# Side-chain replacements in a minibinder against proteasome subunit beta

The target was proteasome subunit beta from Viridiplantae.

Target sequence: MTKQHANWSPYDNNGGTCVAIAGSDYCVIAADTRMSTGYSILTRDYSKIHKLADKAVLSSSGFQADVKALQKVLTSRHLVYQHQHNKHMSCPAMAQLLSNTLYFKRFFPYYAFNVLGGLDENAQEPSPLLLPAQDAITPLSEPEAVDLVKTVFASATERDIYTGDKLEIMILKADGIKTEVMDLRKD

Starting binder: SKREIRFRADPNDRVRVRLRDIDDDVRIFIAVLGPGGIIAVARLELDDDGNFDAIPTLRLAPPNQLYTLIVFAPDRDVPLDPELEVDPDLPN

In silico complex, binder last:
């Protein structure tokens, strides 16, 4: 169903859904692969998940020009940090960088919904970090969290024409990153 | 077993989820899906009357936004008939 608006907007909504969920020792980040403009599908196999650091992953939807601009800023500043300190930025440091970057443009914001997920490996035990909302740490096991994510996307594809095609699921744990891909509705 | 309920809420609303007549050895979880993804996940606990009941902490914004409540029981099939209340006056 088309939205009715009185006002024109220069932003384009390229659609898509990004979610993340964290348990005690893992982070699951997921996104569909559909990229749209208006009511047309531009591509069906577009990854919205961007690895910022070894254990820090950003997934973004919304206006793709702003998403790409944000990714470029974060990547550039991370490279400067690596050159200056000869080490990777930690996941909490990356979270702070994201927050500062978004705040810098608070009067002309990035039109993007962002989810940052990762593991803080500098703590005594690696612990998940999720932005937004730290209170999203769940009592679910990793398999239960993955099943929940699949349920969320099945629901979204049934009701949101901008969500579909494939689901990319990234599971971050202390011992590594695992990626799953599954089909969603393509219509 | 899984069940979905859609609801609209404003930033000051609280949301209450209740299930009755469920065996006390079943784990019940809820998830709330907002515009940017999952905004809450919780395991429901039994109250003193033996019912599953929760008022999850939610970040509800912007006004009049559509959300989806997912209720699920991963252990076995049970009938899920959740009661949902959206009200700014619910206890925190």

Structures were predicted and binding changes were scored from the modelled interfaces, with nothing measured in the laboratory.

## 1. Phe29Leu and Val41His

In the starting binder, Phe29 on strand 3 lay against target Pro139 and Leu140, and Val41 on strand 4 against target Ile21 and Thr138. Replacing both was predicted to improve binding, and this candidate became the incumbent. Leu29 touched target Glu144. His41 contacted target Ile21, Ala136 and Leu140, hydrogen-bonded to Gln134, and paired its backbone with Asp135 and Ile137. This pairing with the target loop may explain the gain, although neither replacement was tested alone.

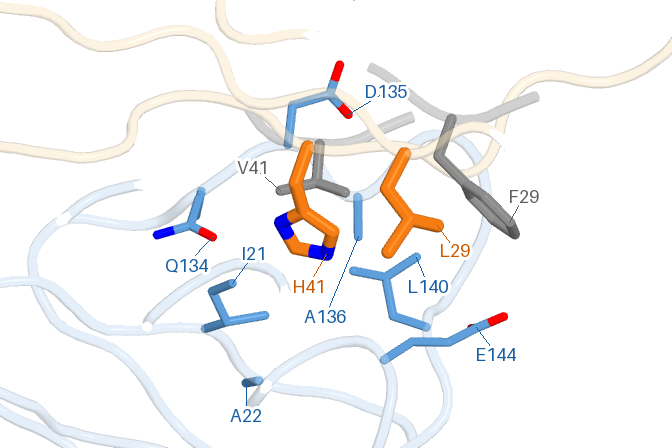
Phe29Leu and Val41His near target Ile21, Gln134, Leu140 and Glu144, with old side chains gray, new ones orange and target residues blue. Throughout, dashed lines are the polar contacts of just the one model drawn; a bond that most other predictions lack is treated as absent in the text.

## 2. His41Arg

Arginine replaced binder His41, which touched target Ile21 and the loop from Gln134 to Leu140. The candidate was inferior by the score and was set aside. Arg41 reached target Leu148 and bonded to the Ala136 backbone, but the backbone pairing was lost. The long, charged side chain probably fitted this partly nonpolar site less well than the compact ring.

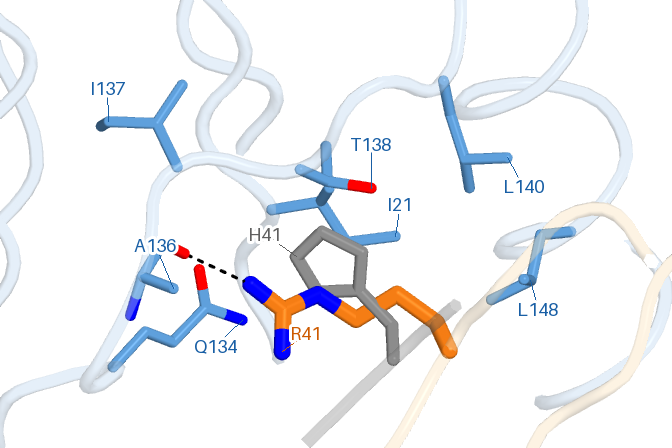
His41Arg with target Ile21, Gln134, Ala136 and Leu148.

## 3. Gly37Gln and His41Ile

Binder Gly37, in a loop, grazed target Cys18 and Val19, while His41 held the target loop around Gln134. The two replacements were predicted to weaken binding, so the incumbent stood. Gln37 made only faint contacts, and Ile41 met target Ile21 and Leu148 without the histidine's hydrogen bonds. Nonpolar packing may have been a poor substitute for those bonds, though Gln37 could also have contributed.

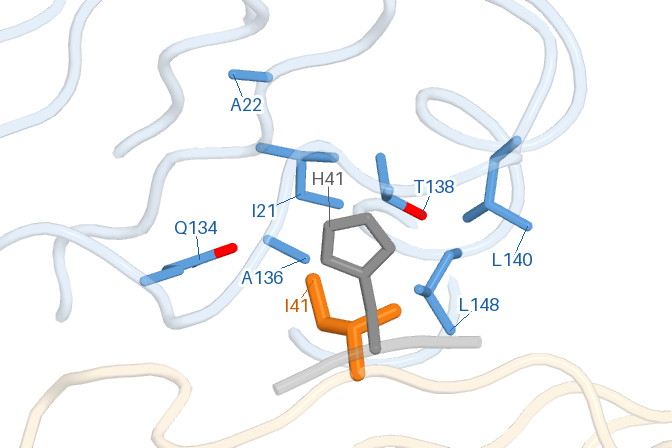
His41Ile with target Ile21, Gln134, Leu140 and Leu148.

## 4. Ile39Ser and Ala40Arg

On binder strand 4, Ile39 shared a backbone hydrogen bond with target Asp135, and Ala40 lightly touched Gln134 and Asp135. This pair was predicted to be severely damaging and was discarded. Arg40 formed a salt bridge with target Asp135, but Ser39 held no stable contact and binder Ile38 lost its hold on target Gln134. The new charge pair apparently could not offset a loosened strand.

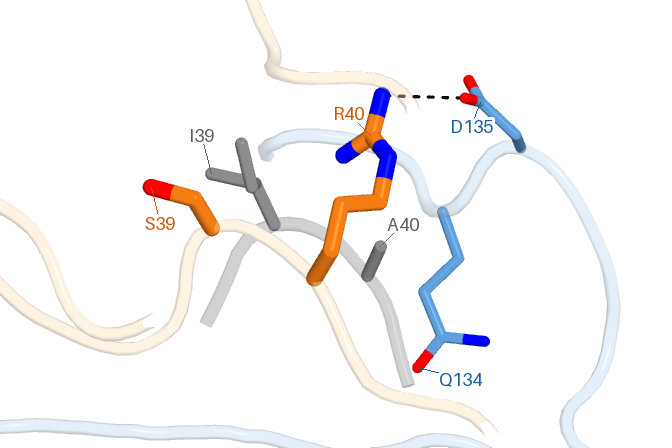
Ile39Ser and Ala40Arg beside target Gln134 and Asp135.

## 5. Ile38Tyr

Binder Ile38, on strand 4, nestled against target Val19, Ile21, Gln134 and Val152, and its backbone bonded to Gln134. Tyrosine was predicted to impair binding and was not kept. It retained the Val19 and Val152 contacts but lost the others, and the backbone bond between binder Ile39 and target Asp135 disappeared. The ring was probably too bulky to sit here without displacing the strand.

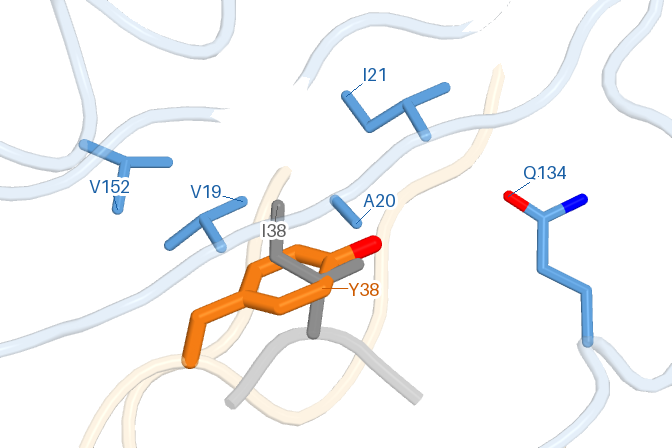
Ile38Tyr among target Val19, Ile21, Gln134 and Val152.

## 6. Thr57Glu

Thr57, in a binder loop, rested on target Asp135 and hydrogen-bonded to it through both backbone and side chain. By the score, the glutamate candidate was inferior, leaving the incumbent in place. Glu57 scarcely contacted Asp135. Exchanging a hydroxyl donor for a carboxylate likely turned a hydrogen bond into charge repulsion.

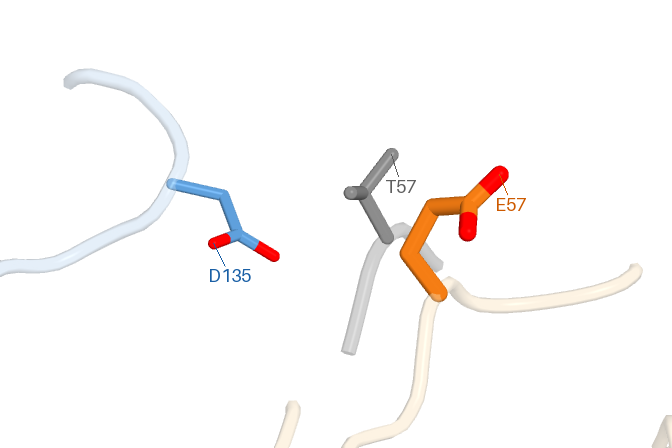
Thr57Glu beside target Asp135.

## 7. Arg59Leu

Binder loop residue Arg59 only brushed target Ala133 and Gln134. Leucine was predicted to weaken binding, and arginine stayed. Leu59 had no persistent target contact, and binder Ile38 lost its interactions with target Gln134. The faint direct contacts explained little, but a positive charge may suit the neighborhood of target Asp135.

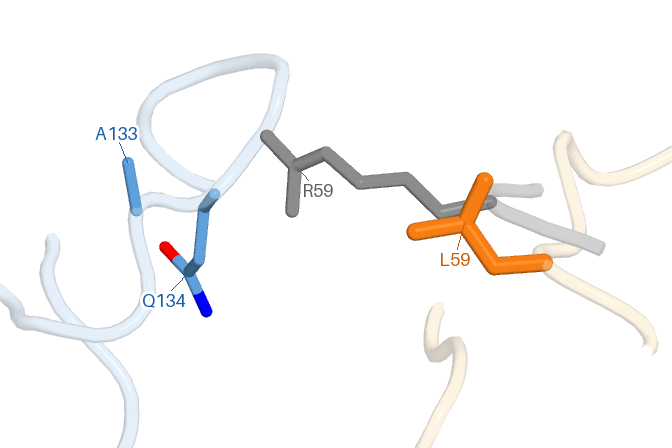
Arg59Leu near target Ala133 and Gln134.

## 8. Leu33Lys and Ile70Asp

Binder Leu33 on strand 3 and Ile70 on strand 7 both leaned on Val152 in a target helix. Together the replacements were predicted to impair binding greatly, and neither was retained. The binder could not be placed reliably, so new contacts were unknown. Burying charges against a nonpolar helix face was a plausible cause, with each replacement's share unresolved.

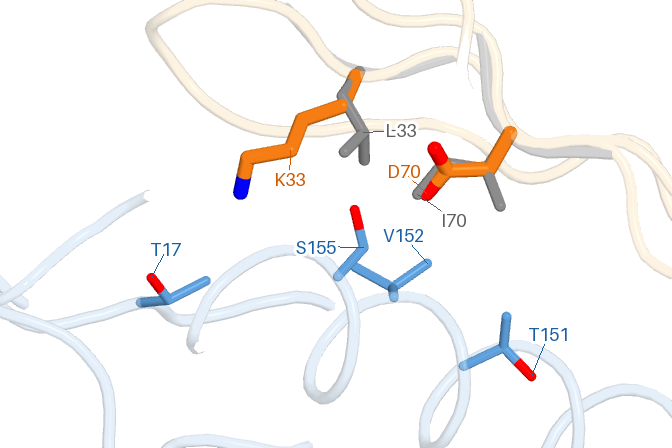
Leu33Lys and Ile70Asp, overlaid on the incumbent's pose, with target Thr151, Val152 and Ser155.

## 9. Ile39Tyr

Ile39, on binder strand 4, engaged target Asp135 through a backbone hydrogen bond. Tyrosine was predicted to strengthen binding and entered the incumbent. Tyr39 preserved that bond, and binder Pro35 gained a contact with target Phe113. The ring itself acquired no clear partner, so the benefit may have come indirectly, through the seating of the adjacent binder loop.

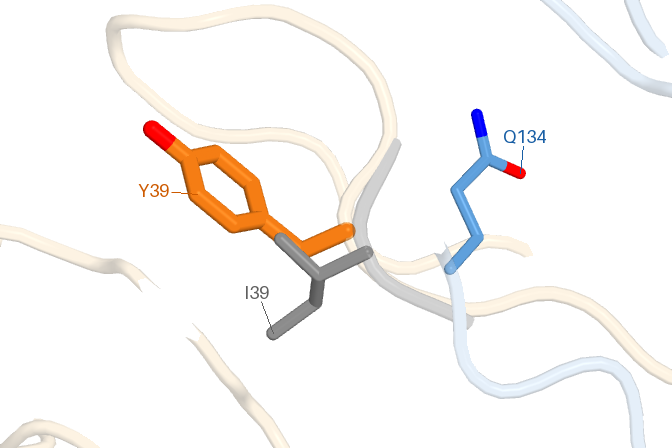
Ile39Tyr beside target Gln134.

## 10. Glu45Arg

Glu45, on binder strand 5, made marginal contact with target Thr138. The charge reversal was predicted to be tolerated, with essentially no change in binding, and was not adopted. Arg45 settled against Thr138, but this position seemed too peripheral for its charge to matter.

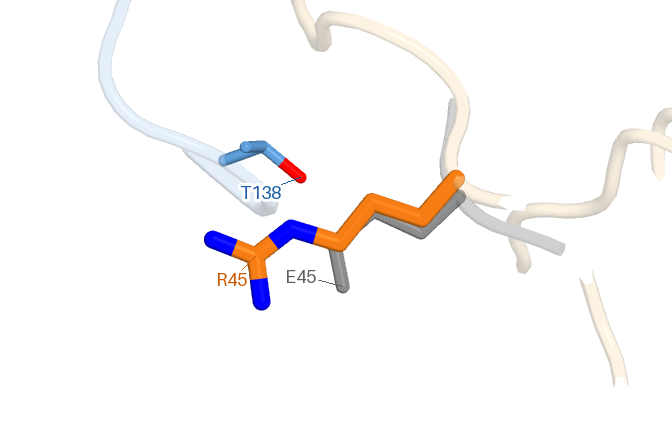
Glu45Arg beside target Thr138.

## 11. Phe72Ser

Phe72, on binder strand 7, lay across Asp147 and Thr151 of the target helix. The serine candidate was superior by the score and became the incumbent. Ser72 hardly reached either residue, while packing against target Gln134 passed from binder Ile38 to His41. The contacts did not readily explain the gain, although removing a large ring from these polar residues may have eased the fit.

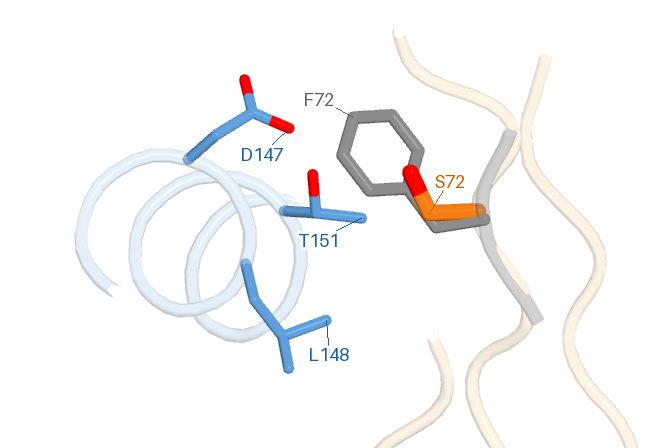
Phe72Ser with target Asp147, Leu148 and Thr151.

## 12. Ala42Leu

Ala42, on binder strand 4, sat against target Ile137. Leucine was predicted to be highly damaging, and alanine was retained. No dependable binding arrangement emerged. A likely reason was that the closely paired strand and target loop left little room beyond a methyl group.

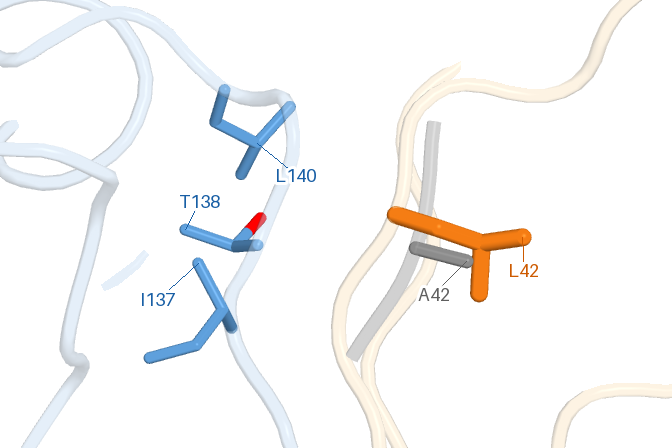
Ala42Leu with target Ile137, Thr138 and Leu140.

## 13. Ile38Asn and His41Trp

Binder Ile38 contacted target Val19 and Ile21, while His41 linked Ile21 to the target loop around Gln134. The candidate was far inferior by the score and was dropped. The binder shifted: Asn38 formed a backbone bond with target Cys18, Trp41 kept only Ile21, and Tyr39 lost its bond to target Asp135. Lost hydrophobicity at binder position 38, added bulk at 41, or both may have dislodged the strand.

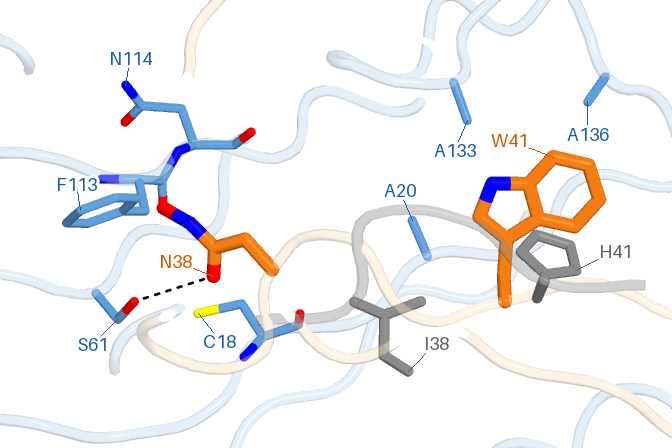
Ile38Asn and His41Trp, with the incumbent overlaid on the candidate's pose, near target Cys18, Phe113 and Ala136.

## 14. Gly37Lys and Arg43Gln

Binder Gly37 skimmed target Cys18 and Val19. Arg43, on binder strand 4, hydrogen-bonded to target Thr138 and the Pro139 backbone and formed a salt bridge with Glu144. Replacing both was predicted to weaken binding sharply, and the incumbent remained. The modelled placement was too uncertain to assign contacts. Loss of the salt bridge or of glycine's conformational freedom could have been responsible.

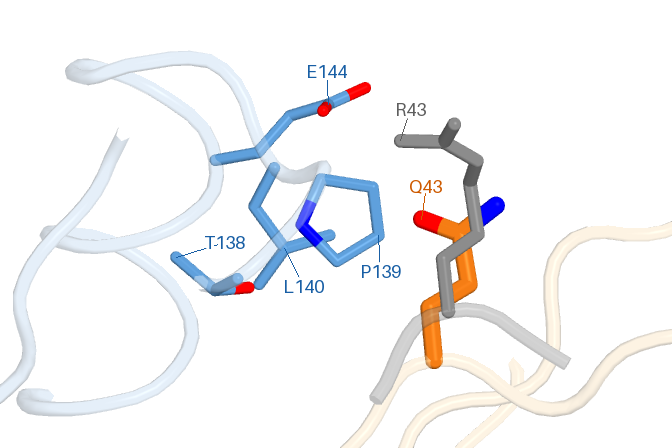
Arg43Gln with target Thr138, Pro139, Leu140 and Glu144.

## 15. Ala40Leu

In the incumbent, Ala40 on strand 4 rested against target Asp135. Leucine was predicted to impair binding severely and was rejected. The candidate had no reliable docked position. Together with the earlier Arg40 candidate, which also carried Ser39, this suggested that the site needs a small side chain.

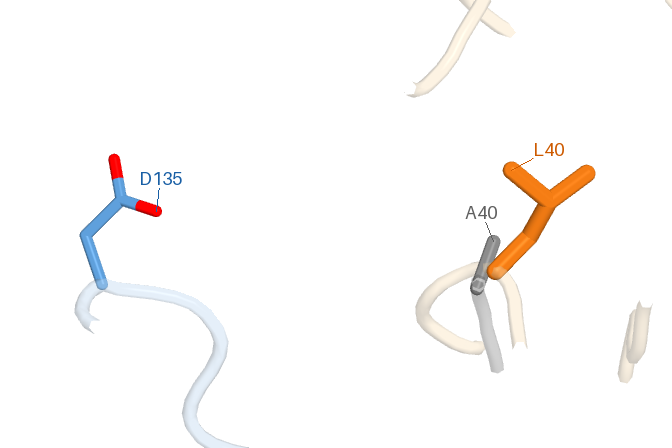
Ala40Leu beside target Asp135.

## Final design and target preferences

The best design was candidate 11, which carried Phe29Leu, Ile39Tyr, Val41His and Phe72Ser. It was far superior to the start by the score, with a confidently predicted interface.

Final binder: SKREIRFRADPNDRVRVRLRDIDDDVRILIAVLGPGGIYAHARLELDDDGNFDAIPTLRLAPPNQLYTLIVSAPDRDVPLDPELEVDPDLPN

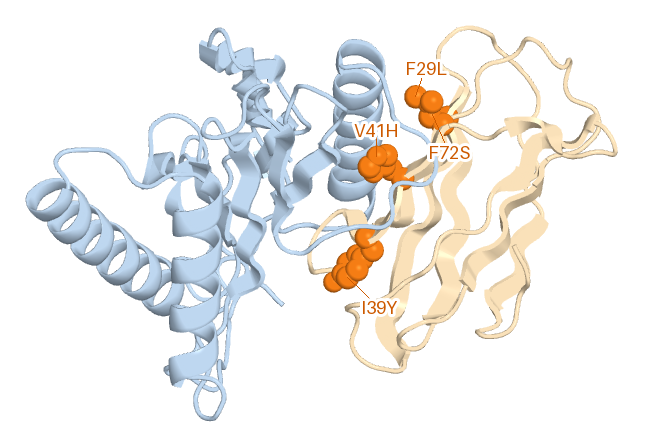
The final complex, with the target pale blue, the binder pale orange and side chains differing from the start as orange spheres.

The predictions favored a binder whose strand 4 ran closely along the target loop from Gln134 to Leu140. On that strand they preferred isoleucine at 38 against target Val19 and Ile21, tyrosine at 39, small residues at 40 and 42, and histidine at 41, which combined packing with hydrogen bonding. Binder Thr57 and Arg59 supplied a hydrogen bond and a salt bridge to target Asp135, while binder Arg43 paired with target Glu144.

Against the target helix, the favored design covered Leu148 and Val152 with binder Leu29, Ala31, Leu33 and Ile70, though none was varied alone, and had a small polar residue at 72. The predictions argued against bulk at binder positions 40 and 42, tyrosine at 38, arginine at 41, an acid at 57 and leucine at 59. On the evidence of paired replacements only, they also disfavored charges at 33 and 70 and the loss of Gly37 or Arg43.